A methionine on a loop, flanked by a phenylalanine and a glycine, marks this site on an ester cyclase from a candidate division KSB1 bacterium. Nearby helices, strands and a second loop add a largely hydrophobic surface. The binder is a nanobody. All structures and outcomes here come from computer prediction, and none has been tested experimentally.

Target sequence: MFEDNKALIRQYLAALSGKDKPESIVNIYVSDEKLRQHIKQFESAFPRYKLTLDDMIAEGNKVAVRATWHGIHKGEFMGIQPTSKQVALTGILIYRIVNGRIVDHWMSFDNLELMRQFGVIPDD

Starting nanobody: EVQLQASGGGLVQAGGSLRLSCAASRSISDMLKFGWYRQAPGKQRELVASIYIFGTTKYPDSVKGRFAISRDNAENTVYLQMNSLKPEDTAVYYCNTMTQDLLIFWGQGTQVTVSS

A model of the two together, with the target as the first chain:
């Protein structure tokens, strides 16, 4: 069970990280509507963004990953005009998995650091 | 959940000034960003001012030098000072905020009308 859920997360990332993210592919892995909208929003601003798996643990129907997110800021993101900056953030995601699909997620990334990398707040 | 109330719109002659207020239902000190947007009839909503958590501001060229955004954390309020107003500034003005979890909350609009 735990290895099946870890394998699902590896497959999900392999299918989408650094690639186009059409709804037909996303929907294979994700039934959580909030995550579907998050992927659409971020893909529009950071085409073919990557999520690199740094560490992974599983317990019950949850998988926690430590990950590095990479993107190039090419589209408007939440009122921030494209900066063409390469950005990278480390963070944690927790996925809840039911019947081979992600049904819920939680994430914690340093969004202040994202704003610094865009150049909209001071580096220090 | 953040509720925002925009106010201070009205009728003003070209060359005049107005100050809009956006009052928040809770403390704003930890909000990553506030934005003022405007929408004229038949046009898309456009950003006219942003202020980030530590005070950096951004403006499009169409209002740069004429509009100033500021925040008052003690009053949980964000302001838009609009100077040297032109008829083309006529629009409904909206404020929004972005939380540290990247959630967006919008206020209701306030009408600004600039007569020639």
């Amino acid at each position: 069970m735990f290895e099946d859920n870890k394998a699902l997360i590896r497959q999900y990332l392999a299918a989408l990280s650094g690639k186009d993210k059409p709804e037909s592919i996303v929907n294979i892995y994700v039934s959580d509507e909030k995550l579907r909208q998050h992927i659409k929003q971020f893909e529009s601003a950071f085409p073919r963004y990557k999520l690199t798996l740094d560490d992974m643990i599983a317990e019950g129907n949850k998988v926690a990953v430590r990950a590095t997110w990479h993107g190039i800021h090419k589209g408007e993101f939440m009122g921030i005009q494209p900066t063409s900056k390469q950005v990278a953030l480390t963070g944690i995601l927790i996925y809840r998995i039911v019947n081979g699909r992600i049904v819920d997620h939680w994430m914690s990334f340093d969004n202040l650091e994202l704003m610094r990398q865009f150049g909209v707040i001071p580096d220090d | 959940e953040v509720q925002l109330q925009a106010s201070g719109g009205g009728l003003v002659q070209a060359g005049g000034s107005l100050r809009l207020s956006c009052a928040a239902s809770r403390s704003i000190s930890d909000m990553l960003k506030f934005g003022w947007y405007r929408q004229a009839p038949g046009k898309q909503r456009e950003l006219v001012a942003s202020i980030y958590i530590f005070g950096t501001t951004k403006y499009p060229d169409s209002v740069k030098g004429r509009f100033a955004i500021s925040r008052d954390n003690a009053e949980n309020t964000v302001y838009l000072q609009m100077n040297s107003l032109k008829p083309e500034d006529t629009a409904v003005y909206y404020c929004n905020t972005m939380t540290q979890d990247l959630l967006i909350f919008w206020g209701q609009g306030t009408q600004v009308t600039v007569s020639s």

Numbering is sequential along each chain, rather than following an antibody scheme. At the start, the binder's CDR1 residue L32 rests on target N111 and L112. CDR2 covers target I80, L112, M115, V120 and I121, while CDR3 reaches F42, N111, M115 and that loop methionine, M78.

## Trial 1: Y52V+F54I

With Y52V+F54I in CDR2, predicted binding is greatly reduced. Y52 originally lies against target I80, M115 and V120, and F54 against L112 and I121. The mutant has no reliable pose. Smaller, branched side chains may cover this patch poorly, but the trial cannot separate the two mutations.

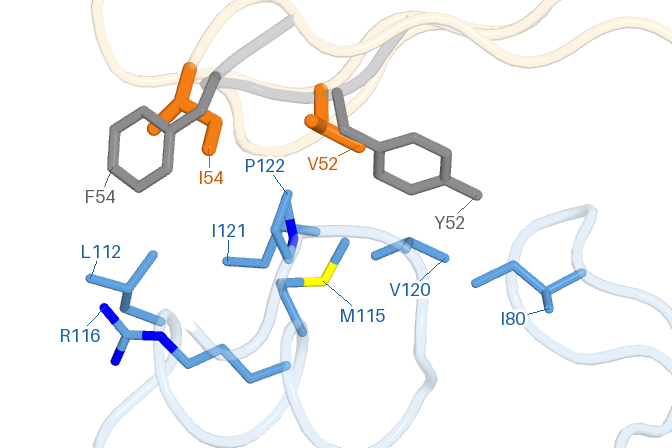
Y52V+F54I near target I80, L112, M115, V120 and I121, with old side chains gray, new ones orange and target residues blue. Only one of the repeated predictions is pictured each time, with dashes for its possible hydrogen bonds; the text goes by what most predictions agree on, which may be fewer bonds.

## Trial 2: K58R

K58R in CDR2 is computed to be favorable and enters the running best. Lysine only grazes target G119 and V120, whereas arginine hydrogen-bonds to the G119 backbone, plausibly helped by its longer reach. Elsewhere, binder Y37 and Q100 gain hydrogen bonds to target E76 and N111, respectively.

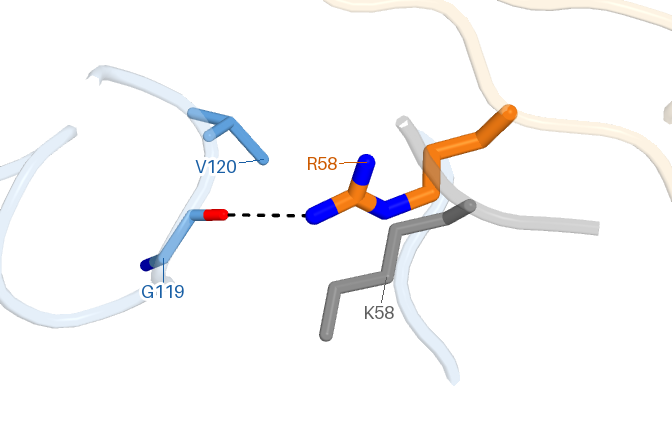
K58R beside target G119 and V120.

## Trial 3: M98Y+L102W

M98Y+L102W in CDR3 improves predicted binding, and both mutations are carried forward. Tyrosine keeps methionine's contact with target M78 and bonds to its backbone, but loses F77. Leucine packs against target F42 and N111; tryptophan extends this to F77, M78 and L114 and hydrogen-bonds to N111. Its broad ring seems suited to this hydrophobic surface, though the credit belongs to the pair.

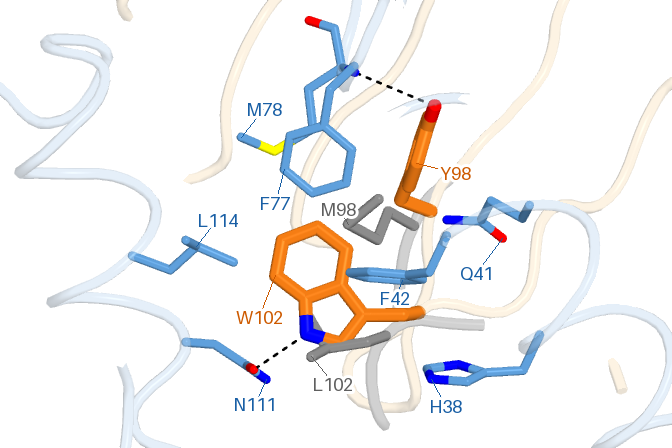
M98Y+L102W among target F42, F77, M78, N111 and L114.

## Trial 4: R58K

Reverting with R58K leaves predicted binding essentially unchanged, and the running best keeps arginine. Lysine trades the hydrogen bond to target G119 for packing against V120. That bond therefore appears dispensable in this background, despite the earlier gain.

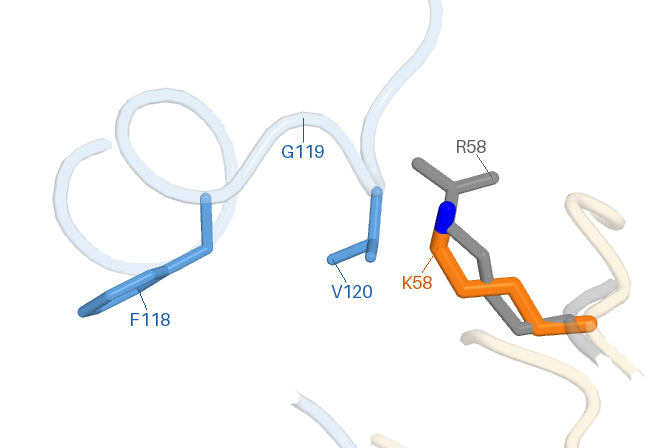
R58K beside target F118, G119 and V120.

## Trial 5: K33Y

Predicted binding is improved by K33Y in CDR1, which joins the running best. Lysine touches target M78, while tyrosine spans M78 and G79. Glycine has no side chain, so a flat ring can plausibly settle close to the loop there. Binder Y37 also recovers its bond to target E76, lost in trial 3.

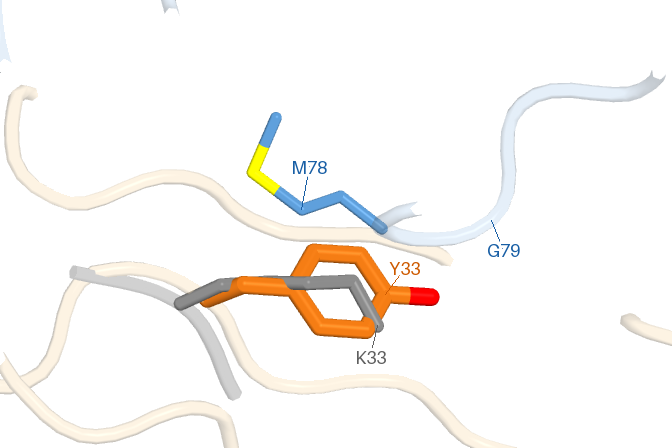
K33Y beside target M78 and G79.

## Trial 6: L32A+R58K

L32A+R58K is computed to be unfavorable and is dropped. Binder L32 packs against target N111 and M115, but alanine only brushes M78 and M115. Lysine again exchanges the G119 bond for V120 contact. Since R58K alone was neutral earlier, the lost leucine packing is the likelier cause.

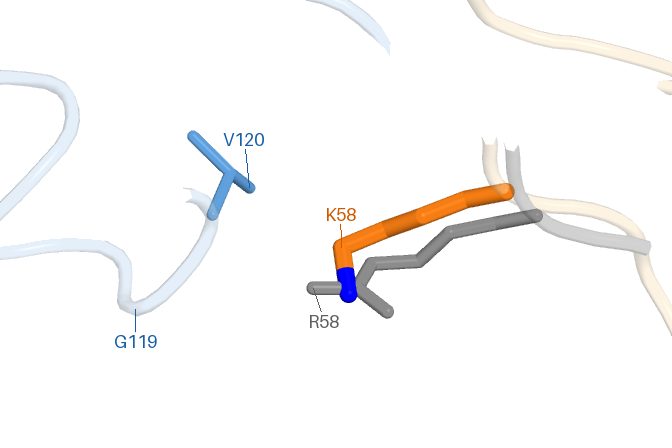
R58K beside target G119 and V120.

## Trial 7: Y98E

Y98E in CDR3 sharply reduces predicted binding. Tyrosine rests on target F77 and M78 and bonds to the M78 backbone; glutamate makes only glancing contact with Q41 and M78. A charged carboxylate is costly to remove from water, which probably makes it a poor partner for these nonpolar residues.

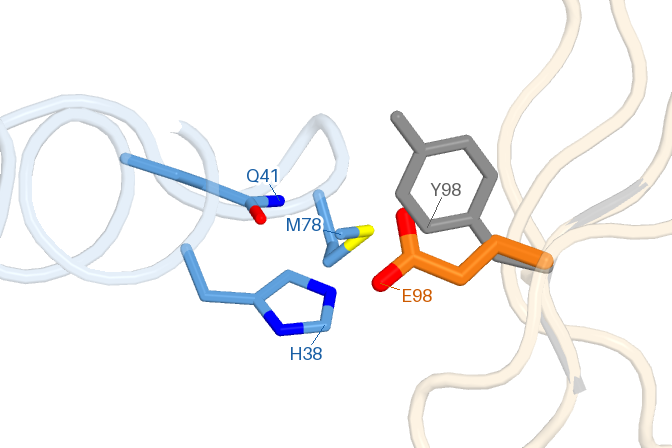
Y98E near target H38, Q41 and M78, with the old binder overlaid on the new pose.

## Trial 8: Y52R

For Y52R in CDR2, predicted binding is strongly reduced. Arginine preserves tyrosine's hydrogen bond to the target M78 backbone, but abandons the packing on M78, M115 and V120 and touches D124. The pose shifts, and binder I53 and F54 lose target M115 and L112. The hydrogen bond apparently cannot make up for the ring.

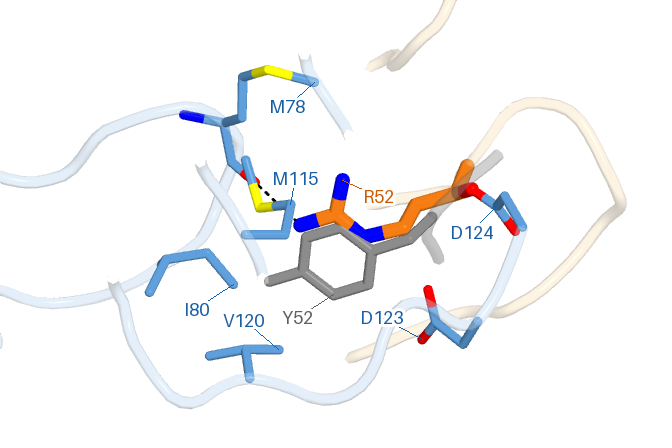
Y52R near target M78, M115, V120 and D124.

## Trial 9: Y52D

Y52D is computed to be unfavorable. Short, charged aspartate loses tyrosine's bond and packing, scarcely reaching target V120, and binder T56 loses its bond to the V120 backbone. Together, the substitutions tried at position 52 suggest a need for a large, uncharged side chain.

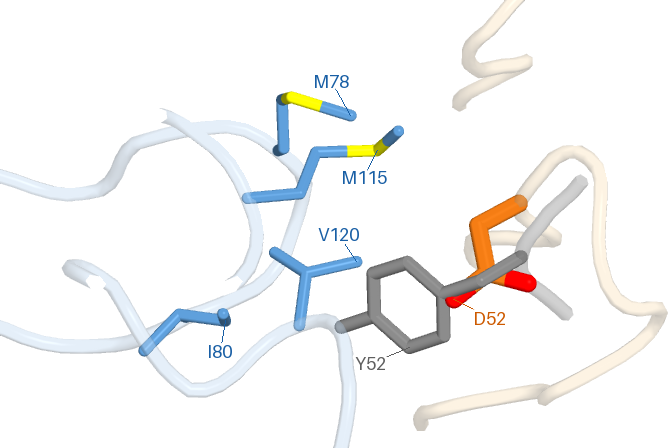
Y52D near target M78, I80, M115 and V120.

## Trial 10: S50I

S50I in CDR2 brings a large reduction in predicted binding. Serine and isoleucine both merely skim target M78 and G79, so their own contacts do not explain it. The bulkier residue may disturb its neighbors: binder Y33, R58 and Y98 lose contacts with target G79, G119 and F77, respectively.

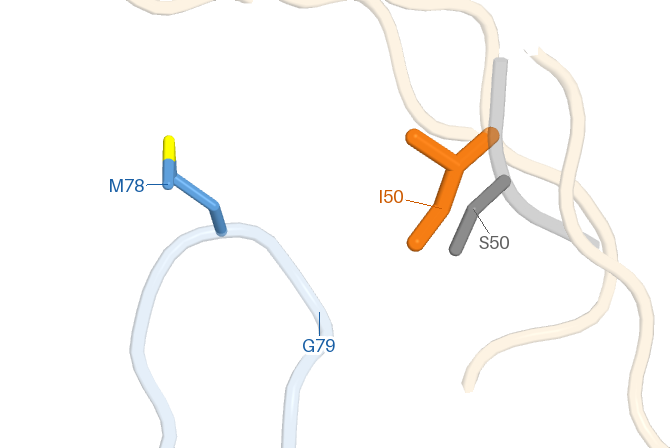
S50I beside target M78 and G79.

## Trial 11: L32F+Y98W

With L32F+Y98W, predicted binding is reduced. Phenylalanine adds target M78 to leucine's contacts, and tryptophan adds F42 while losing tyrosine's bond to the M78 backbone. Binder Q100 also loses a bond to target N111, and W102 leaves F77 and M78. Crowding is possible, but neither mutation is isolated.

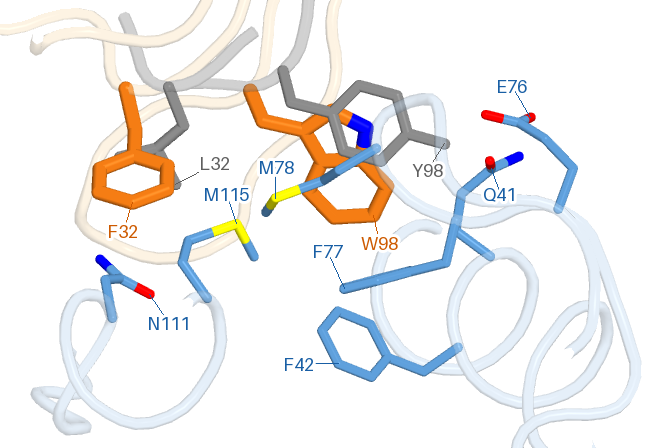
L32F+Y98W among target F42, F77, M78, N111 and M115.

## Trial 12: F34M+Y98M

F34M+Y98M is computed to be favorable, and the running best takes both. Binder position 34, in CDR1, has no persistent target contact either way, so any effect is probably indirect. The restored M98 gives up tyrosine's hydrogen bond but packs against target F42 as well as F77 and M78, perhaps aided by its flexibility. Binder Y33 gains a bond to the target G79 backbone. The two contributions cannot be separated.

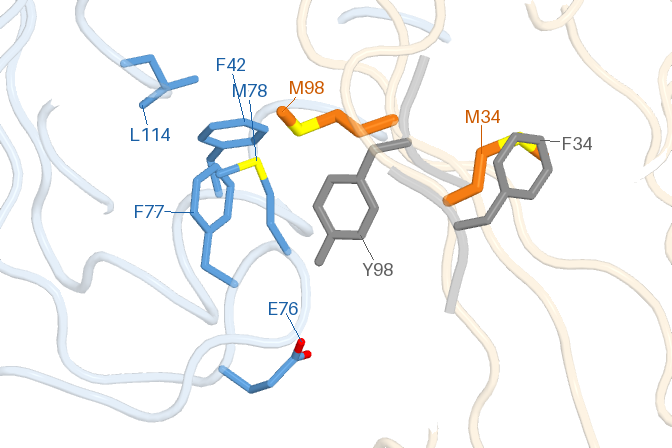
F34M+Y98M near target F42, F77 and M78.

## Trial 13: I104L+F105E

Predicted binding is reduced by I104L+F105E in CDR3. Isoleucine's backbone hydrogen-bonds to target Q37 and Q41; leucine keeps the Q41 bond and packing but loses Q37. At position 105, phenylalanine's faint contact with target Q37 disappears. Either the altered branching or the new charge could unsettle this stretch.

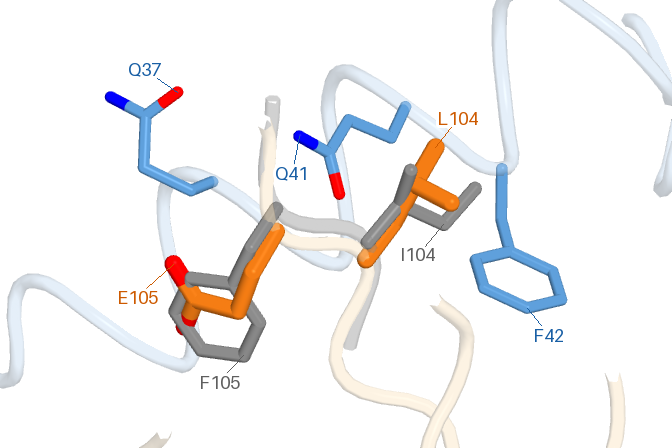
I104L+F105E near target Q37, Q41 and F42.

## Trial 14: F54I+F105L

F54I+F105L leaves predicted binding about the same and is not kept. Binder position 54 swaps target L112 for V120 and I121, remaining on hydrophobic ground, while position 105 still only grazes target Q37. This tolerance hints that Y52V was the main problem in trial 1, although the background differs.

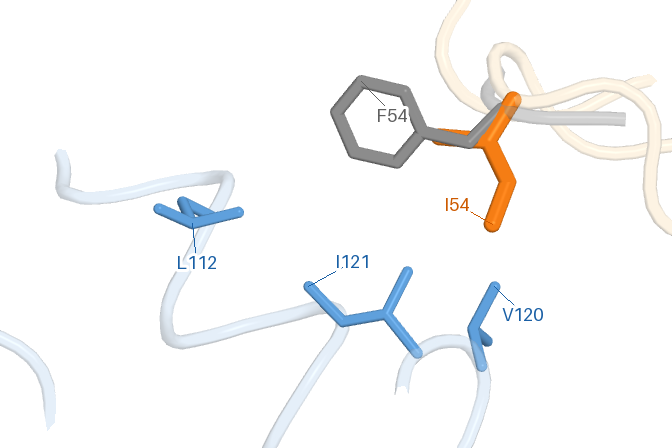
F54I near target L112, V120 and I121.

## Trial 15: L103I

L103I in CDR3 is computed to be neutral, so leucine stays. Both isomers lie against target K34 and H38, and isoleucine also reaches Q37. This helix face seems to accept either shape.

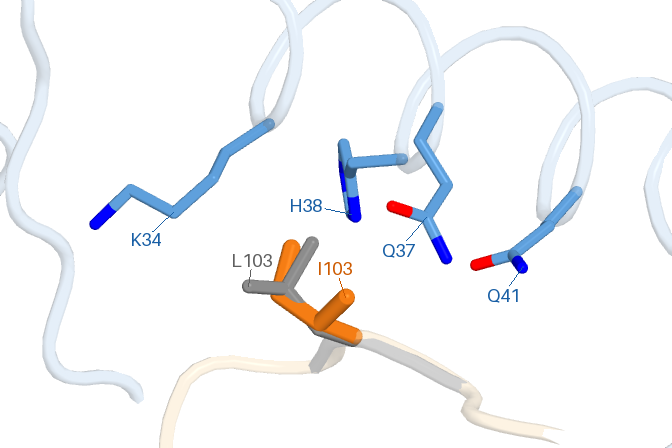
L103I beside target K34, Q37, H38 and Q41.

## Trial 16: Y33Q+W102L

Y33Q+W102L reduces predicted binding. Glutamine retains target M78 but loses tyrosine's packing and bond at G79. In the running best, binder W102 contacts target H38, F42, W69, L89, M107, F109 and L114 and bonds to N111. Leucine keeps only F42, M107, F109 and a backbone bond to H38. Either lost ring could be responsible.

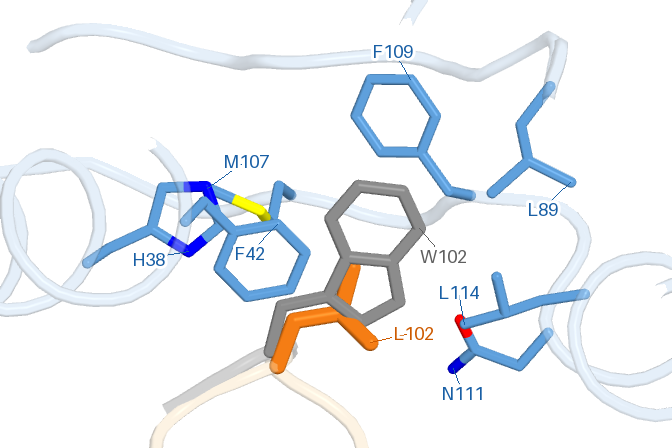
W102L among target H38, F42, L89, M107, F109, N111 and L114.

## Trial 17: Y33G

Y33G is computed to be highly unfavorable. Tyrosine's packing on target M78 and G79 and its backbone-directed hydrogen bond vanish, and glycine makes no lasting contact. This single mutation supports a role for the ring, though glycine may also loosen CDR1.

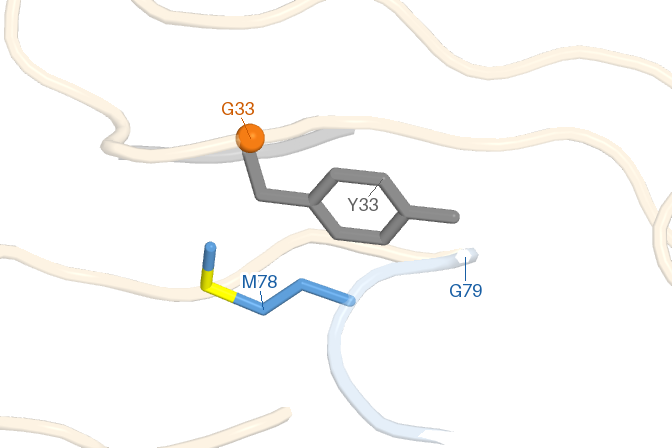
Y33G beside target M78 and G79.

## What this target favors

The overall best is the design from trial 12, carrying K33Y+F34M+K58R+L102W. Its interface is confidently modelled, and its predicted binding is greatly improved over the start.

Final nanobody: EVQLQASGGGLVQAGGSLRLSCAASRSISDMLYMGWYRQAPGKQRELVASIYIFGTTRYPDSVKGRFAISRDNAENTVYLQMNSLKPEDTAVYYCNTMTQDWLIFWGQGTQVTVSS

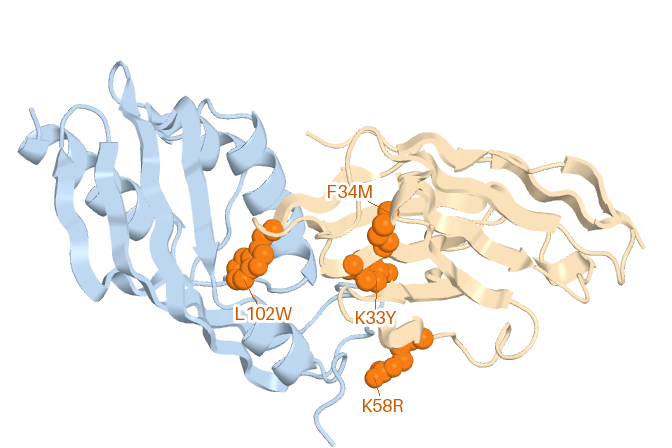
The final complex, with the target pale blue, the binder pale orange and side chains that differ from the start as orange spheres.

The predictions favor surrounding the target's M78 loop with large, uncharged side chains. Tyrosines at binder positions 33 and 52 combine packing with hydrogen bonds to the loop backbone, and methionine at 98 fits against target F42, F77 and M78. Tryptophan at binder position 102 appears to suit the hydrophobic pocket by target F42 and F109, although it was never changed alone. Leucine at 32 covers target N111 and M115, and the backbone of binder I104 bonds to target Q37 and Q41.

Binder positions 54 and 103 appear to tolerate isoleucine, and 58 can take lysine, though arginine did better in one background. The predictions argue against charge at 52 or 98, a bulky branched residue at 50, and removing the side chain at 33 or, less certainly, shortening it at 32.